# Tuning an antibody Fv against a DUF3568 family protein

The target, a DUF3568 family protein from Lentisphaerota: MYKRGFISQFALLSSLFFLSACVSKTGAPSHNVSNERFLLGSYSAILASNLFDTDKAIRATAARAKLVEEVRRNKYNNIEYVYRDFYDNKVFFKVWETEDKQSRIEIKVGKLGDKRSSQELLIAIDEELRASGR

The starting Fv: VH: QVQLQESGPGLVAPSQSLSITCTVSGFSLHLQIDNWVRQPPGKGLEWLGMIAKKGGGAYNSALKSRLSISKDNSKSQVFLKMNSLHTDDTARYYCARKTVSNKEYWGQGTTVTVSS VL: DIVLTQSPASLSASVGETVTITCRASGNVRESLAWYQQKQGKSPQLLVYYSDSLYDGVPSRFSGSGSGTQYSLKINSLQPDDFGSYYCQHLYGKYDTFGGGTKLEIK

Backbone model:
Amino acid sequence: MYKRGFISQFALLSSLFFLSACVSKTGAPSHNVSNERFLLGSYSAILASNLFDTDKAIRATAARAKLVEEVRRNKYNNIEYVYRDFYDNKVFFKVWETEDKQSRIEIKVGKLGDKRSSQELLIAIDEELRASGR
Amino acid sequence: QVQLQESGPGLVAPSQSLSITCTVSGFSLHLQIDNWVRQPPGKGLEWLGMIAKKGGGAYNSALKSRLSISKDNSKSQVFLKMNSLHTDDTARYYCARKTVSNKEYWGQGTTVTVSS
Amino acid sequence: DIVLTQSPASLSASVGETVTITCRASGNVRESLAWYQQKQGKSPQLLVYYSDSLYDGVPSRFSGSGSGTQYSLKINSLQPDDFGSYYCQHLYGKYDTFGGGTKLEIK
């Protein structure tokens, strides 16, 4: 139950929340994500960051999500990742460098693909890229 | 804002069990991990274990035989149970929520004293 | 389980000095290493995550570095609010072990 005194503290917290909400509402340029698509269980998008920075952001985000790295494989024009969650389910990432030196990313959580978890991972990767100065 | 509050028994006798509830308010994410950490008086932080939203988790290996972490998502509650208490289990107990979005939130902690 | 060894266990310094605290892991933690500050009677507060990423709102005089098994927290131009205890924690895999802590005291 929020009372007057609690409203004071909540107003301070609301200030912080309001700043976050204002950034979201303005569609701040810090949103580097385009071409989002969910198809056949895979969530894909373009990130306005190079392959090296995107790789670091994927690894940092996976660590925060408590995903244990099983495979990280550099290939001709992409990097493939297989992680495992607490339930031994696989989480897949794949990233390619685009012609514009950006990154195309695909995320699949579990066998059938979990859209919400994939979106949370993508958002977190974008936040990590922005926090590190891209 | 996400807020966490621990509620525990205060005083517990040796050989009995400890139960602490962490009540979380505010929004939640699908990919979130709730943690228990304790700190004996004048000593460092000790990680006890964690639980994911769907119930999977891990425990500090030295305490694993005496620990149980569970949750009730409908009540936004996370539970710590520790059996066979010793006086060495006297500590301040914290819960913390870590999200995939580089945010983490800590409760104020609750003190549990184990003595006769 | 990976063991974290922090050094020094205690450190005295003056306002304005620069200090470095180290954390050595018994195994590779893949940069999944965080630093916390704890003031007496308060909950731990995150400073640095993933070895070198600064948590929101933390002053830039704090910086983290390291990889593999060796990590450091550097505090430039110490301020009065910086005195307290510091802990490293690894978050690699399922187990999240803390280091033993470093007390940073005013000289």

The site spans two helical stretches of the target, roughly Lys56 to Ala65 and Ser117 to Ser132, plus loop residues Lys66, Phe86 and Tyr87. Binder residues carry H: or L: for the heavy or light chain, and target residues have no prefix. Numbering runs sequentially along each chain, not by an antibody scheme.

All structures and changes in binding here are computed, not measured. Each variant is compared with the baseline, the best design so far.

## CDR-H2 and the Glu128 edge

Variant 1 has glutamine in place of H:Met50, leucine in place of H:Gly55 and glutamate in place of H:Asn102. The methionine packs on Lys66 and Phe86, the glycine backbone hydrogen-bonds to Tyr87, and the asparagine rests on Arg64. Predicted classification: strongly affinity-reducing. All three replacements only graze the target, and H:Gly56 also loses its bond to Tyr87. The glycine-rich loop may accommodate leucine poorly at H:55.

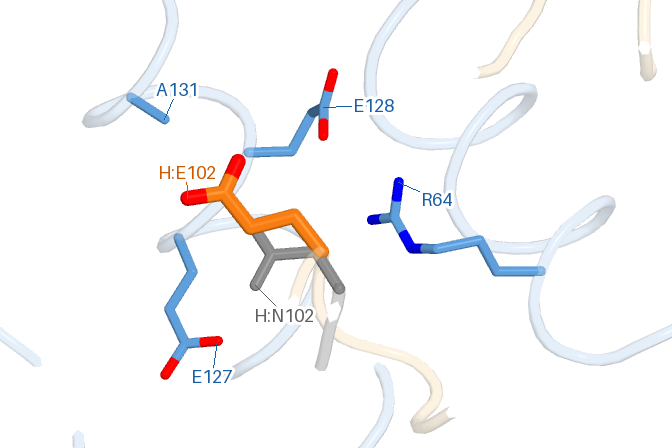
Glutamate in place of H:Asn102 near Arg64, Glu127 and Ala131, with the old side chain gray, the new one orange and target residues blue. Throughout, dashed lines are the polar contacts of just the one model drawn; the text follows the consensus of the predictions, so the two can differ.

Variant 2 has aspartate in place of H:Ser101, methionine in place of L:Tyr49 and glycine in place of L:Ser53. H:Ser101 brushes Ala124 and Glu127, while both light-chain residues hydrogen-bond to Glu128. From what the model says, this likely diminishes binding greatly. Both bonds disappear and the aspartate sits near Glu127, so lost donors and charge repulsion probably add up.

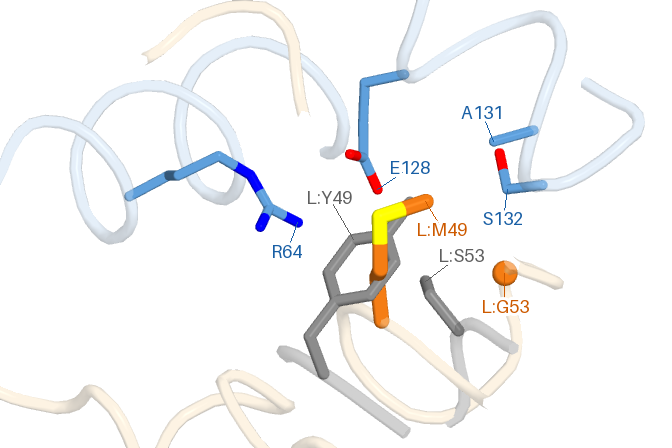
Methionine in place of L:Tyr49 and glycine in place of L:Ser53, near Arg64, Glu128 and Ala131.

## CDR-H1 and neighboring contacts

Variant 3 has phenylalanine in place of H:Leu31, which packs on Ser117 and Leu121, and asparagine in place of H:Met50, which lies on Lys66 and Phe86. The predicted outcome for binding is an improvement, and this becomes the baseline. The ring keeps leucine's contacts and also reaches Ala65 and Val109, while the asparagine makes little contact. Better filling of a hydrophobic pocket is plausible, though the substitutions are not tested separately.

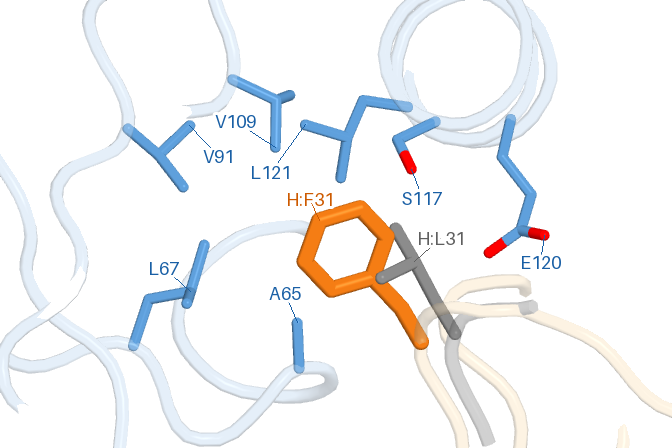
Phenylalanine in place of H:Leu31, among Ala65, Val109, Ser117 and Leu121.

Variant 4 has methionine in place of H:Gly55 and threonine in place of L:Ser32, residues that now just skim Tyr87 and Ala63 respectively. The pair is expected to weaken the complex. Methionine packs on Tyr87, but H:Lys54 loses its hold there and H:Ala52 comes off Phe86. Again, bulk at H:55 seems to unsettle the loop.

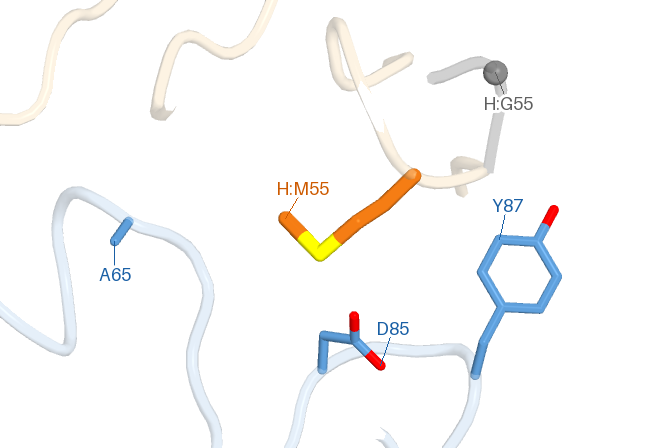
Methionine in place of H:Gly55 near Asp85 and Tyr87, with the old binder laid onto the new pose.

Variant 5 has threonine in place of H:His30 and tyrosine in place of L:Leu91, whose backbones bond to Glu120 and Lys66 respectively. When these are applied, contact with the target is predicted to strengthen, and both carry forward. The backbone bonds survive, threonine adds a side-chain hydrogen bond to Glu120, and tyrosine packs on Ala63. Either addition could explain the gain.

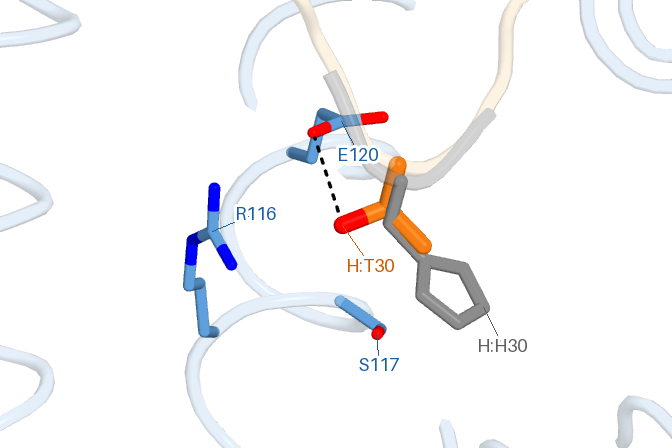
Threonine in place of H:His30, beside Arg116, Ser117 and Glu120.

Variant 6 has valine in place of H:Ile33, which packs on Lys66 and Phe86, and histidine in place of L:Tyr49, a partner of Glu128. Predicted classification: roughly affinity-neutral, so the baseline stays. Valine keeps only Lys66, and histidine loses the Glu128 bond. That bond appears dispensable while L:Ser53 remains.

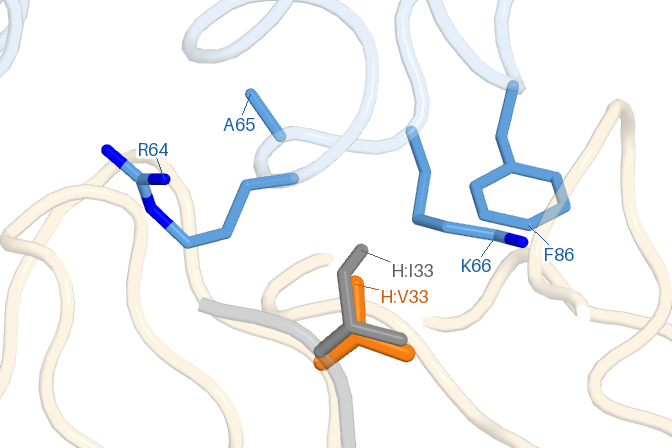
Valine in place of H:Ile33, near Ala65, Lys66 and Phe86.

Variant 7 has arginine in place of H:Thr30, leucine in place of H:Phe31 and aspartate in place of L:Tyr91. These residues currently bond to Glu120, fill the Leu121 pocket and cover Ala63, respectively. By the model's account, binding likely diminishes. Arginine gains a salt bridge to Asp114, but the threonine side-chain bond goes, as does packing on Ala63, Ala65 and Val109. The new charge pair apparently cannot repay those losses.

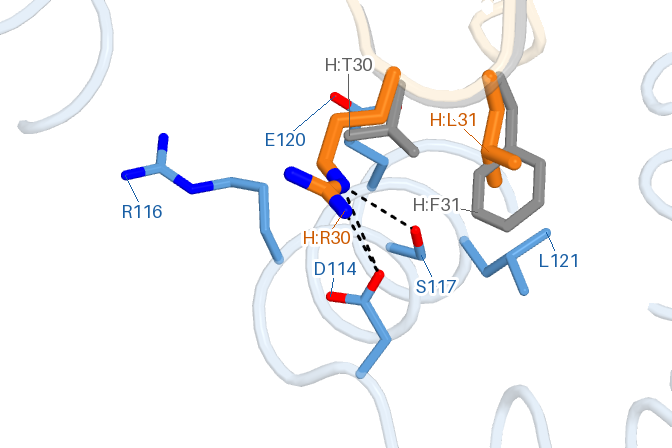
Arginine in place of H:Thr30 and leucine in place of H:Phe31 near Asp114, Glu120 and Leu121, with the old binder laid onto the new pose.

## The light-chain loops and the heavy-chain rim

Variant 8 has phenylalanine in place of L:Glu31, which grazes Arg59, and threonine in place of L:Tyr91, which covers Ala63. The computed outcome is essentially no change. Phenylalanine finds no real contact, while threonine keeps the backbone bond to Lys66. L:Tyr50 takes over packing on Ala63, perhaps making up for the missing ring, though it loses its Arg59 bond.

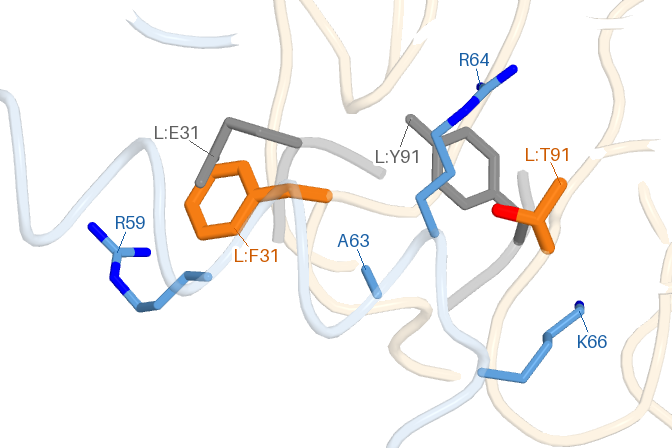
Threonine in place of L:Tyr91 and phenylalanine in place of L:Glu31, near Arg59, Ala63 and Lys66.

Variant 9 has histidine in place of H:Asn50, threonine in place of H:Glu104 and arginine in place of L:Lys94. Only the lysine makes firm contact, against Phe86. This set is expected to weaken the complex. Histidine now packs on Phe86, arginine leaves it, and threonine remains marginal near Arg64. That exchange does not clearly explain the decline.

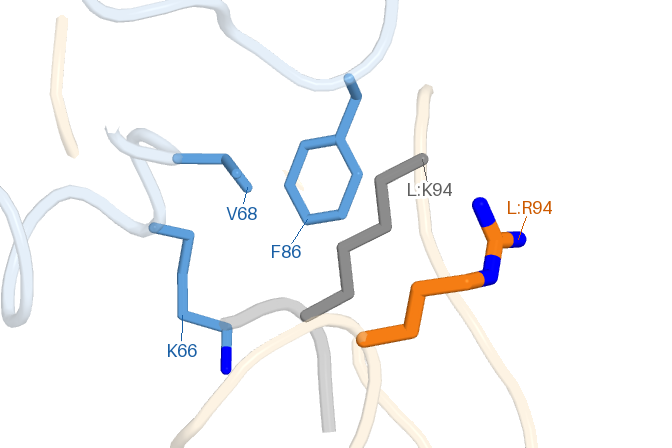
Arginine in place of L:Lys94, near Lys66, Val68 and Phe86.

Variant 10 has isoleucine in place of the pocket residue H:Phe31, aspartate in place of H:Thr99, whose backbone bonds to Arg64, and asparagine in place of the lightly engaged H:Ser101. With these applied, predicted binding persists about unchanged. Isoleucine misses Val109 but retains Ala65, Ser117 and Leu121, suggesting that a branched hydrophobe can serve. The other two replacements make only glancing contact.

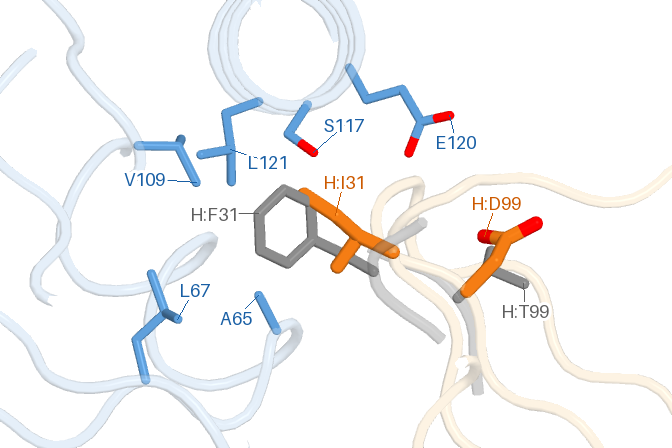
Isoleucine in place of H:Phe31 and aspartate in place of H:Thr99, with Ala65, Val109 and Leu121.

Variant 11 has proline in place of H:Ser101, near Ala124 and Glu127, and serine in place of L:Lys94, which lies on Phe86. Predicted classification: about affinity-neutral. Proline packs on Glu120, Ile123 and Ala124, while serine largely lets go of Phe86 and H:Phe31 loses Glu120. Gains and losses may cancel.

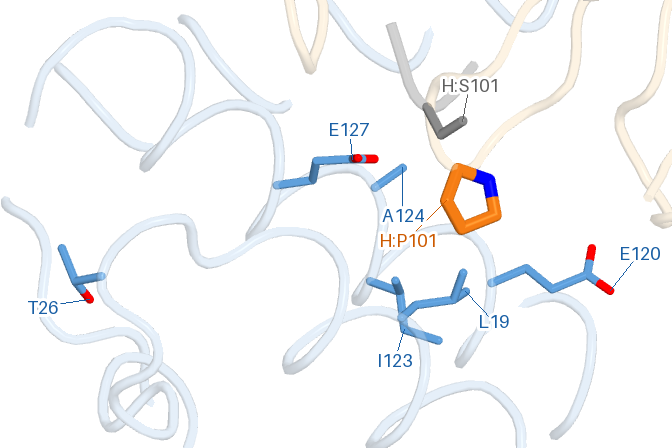
Proline in place of H:Ser101, beside Glu120, Ile123 and Ala124.

Variant 12 has leucine in place of H:Phe27, which has no steady contact, and threonine in place of L:Arg30, which salt-bridges Glu69. The model says this likely has little effect on binding. Neither replacement engages the target, so the Glu69 bridge seems to contribute little.

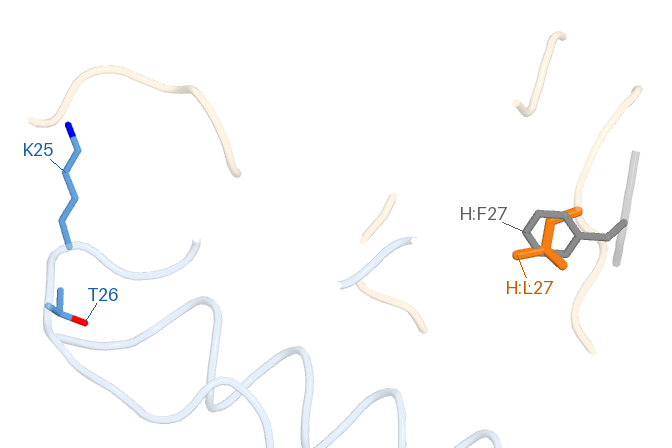
Leucine in place of H:Phe27, with Lys25 and Thr26.

## CDR-H3 and the surrounding charges

Variant 13 has aspartate in place of H:Lys98, tyrosine in place of H:Asn102 and leucine in place of L:Tyr95. The first two brush Arg64 and the third brushes Lys66. The predicted outcome is an improvement, giving a new baseline with a shifted pose. Aspartate salt-bridges Arg64, the tyrosine backbone bonds to it, and H:Val100 and L:Tyr49 pack against it. Leucine stays peripheral. Reversing a positive charge beside an arginine plausibly helps, but no variant isolates it.

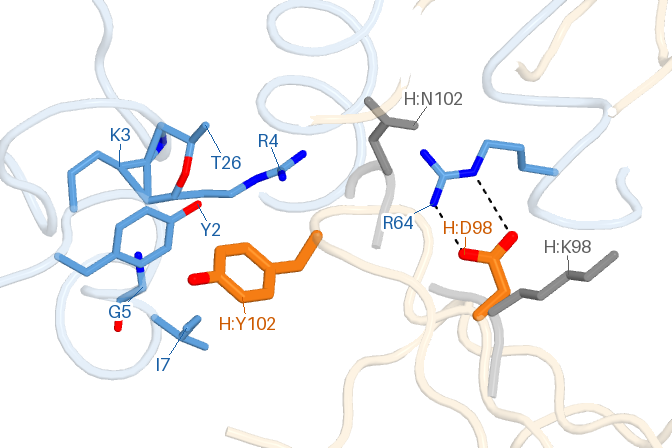
Aspartate in place of H:Lys98 and tyrosine in place of H:Asn102 near Arg64, with the old binder laid onto the new pose.

Variant 14 has tyrosine in place of H:Phe31, asparagine in place of H:Ser101 and serine in place of L:Asp96. The phenylalanine fills its pocket, H:Ser101 now bonds to the Glu120 backbone, and the aspartate salt-bridges Lys66. These are expected to weaken the complex severely. The pose shifts, tyrosine leaves Val109 and Ser117 and bonds to Asp85, and both the Glu120 bond from H:101 and the Lys66 bridge vanish. Asparagine is tolerated in variant 10, so the added hydroxyl and lost bridge are likelier causes, although the baseline differs.

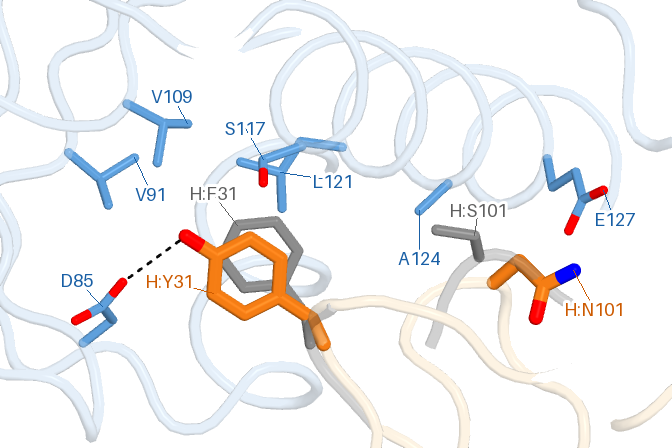
Tyrosine in place of H:Phe31 and asparagine in place of H:Ser101, with Asp85, Val109, Leu121 and Glu127.

Variant 15 has tyrosine in place of H:Phe27, serine in place of H:Asn50 and glutamate in place of L:Ser53. The heavy-chain residues contribute little contact, while L:Ser53 bonds to Glu128 and packs on Ala131. When these are applied, the model suggests contact should weaken. Glutamate bridges to Lys56 but sits close to Glu128, the pose shifts, and H:Val100 releases Arg64. Trading a donor for a repelling charge probably hurts.

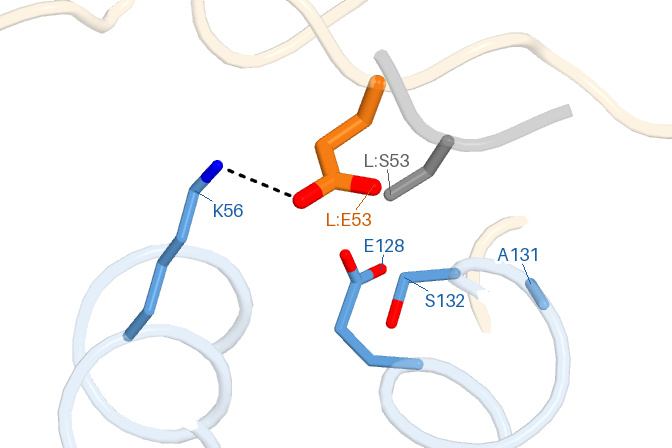
Glutamate in place of L:Ser53, near Lys56, Glu128 and Ala131.

Variant 16 has leucine in place of H:Gly56, alanine in place of H:Gly57 and arginine in place of H:Tyr102. H:Gly56 and H:Tyr102 make backbone bonds to Tyr87 and Arg64 respectively, and H:Gly57 skims Phe86. Predicted classification: roughly affinity-neutral. In a shifted pose, leucine packs on Phe86 and Tyr87 and arginine salt-bridges Glu128, but H:Asp98 loses Arg64. This looks like an even trade.

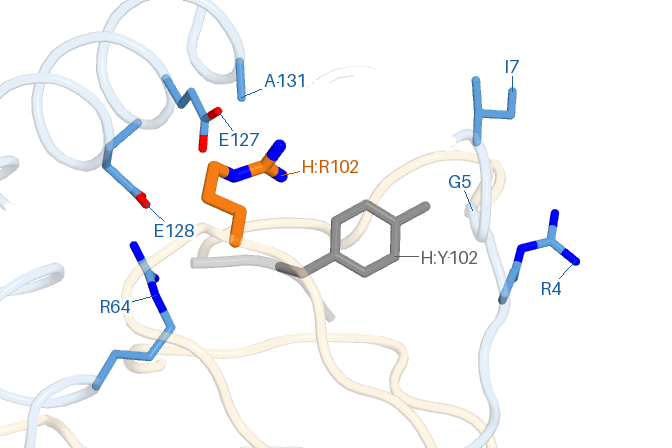
Arginine in place of H:Tyr102, near Arg64, Glu127, Glu128 and Ala131.

## The whole interface

Variant 13 is the best design overall: VH: QVQLQESGPGLVAPSQSLSITCTVSGFSLTFQIDNWVRQPPGKGLEWLGNIAKKGGGAYNSALKSRLSISKDNSKSQVFLKMNSLHTDDTARYYCARDTVSYKEYWGQGTTVTVSS VL: DIVLTQSPASLSASVGETVTITCRASGNVRESLAWYQQKQGKSPQLLVYYSDSLYDGVPSRFSGSGSGTQYSLKINSLQPDDFGSYYCQHYYGKLDTFGGGTKLEIK

It carries H:Thr30, H:Phe31, H:Asn50, H:Asp98, H:Tyr102, L:Tyr91 and L:Leu95. It is predicted to bind far better than the starting Fv, with a confidently modelled interface.

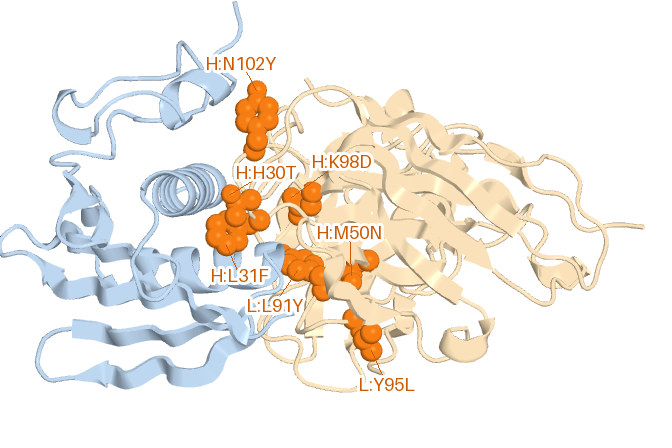
The whole final complex, with the target pale blue, the binder pale orange and side chains that differ from the start as orange spheres.

Because substitutions come in groups, advice for any single position is an inference. The predictions favor a hydrophobe at H:31, phenylalanine or possibly isoleucine, for the pocket formed by Ala65, Val109 and Leu121. They favor small hydroxyl side chains facing the acidic helix: threonine at H:30 for Glu120 and serine at L:53 for Glu128. The basic stretch suits acidic partners, with H:Asp98 at Arg64, L:Asp96 at Lys66 and L:Asp52 at Lys56. L:Tyr49, L:Tyr50 and L:Tyr91 supply packing there, though L:49 and L:91 tolerate some smaller residues. Backbone bonds from H:100 and H:102 to Arg64, and from L:91 and L:93 to Lys66, complete the modelled grip.

The predictions argue against bulk at H:55, tyrosine at H:31, acids at H:101 or L:53, and removing both Glu128 donors together. A new salt bridge is not enough when it costs established packing or hydrogen bonds.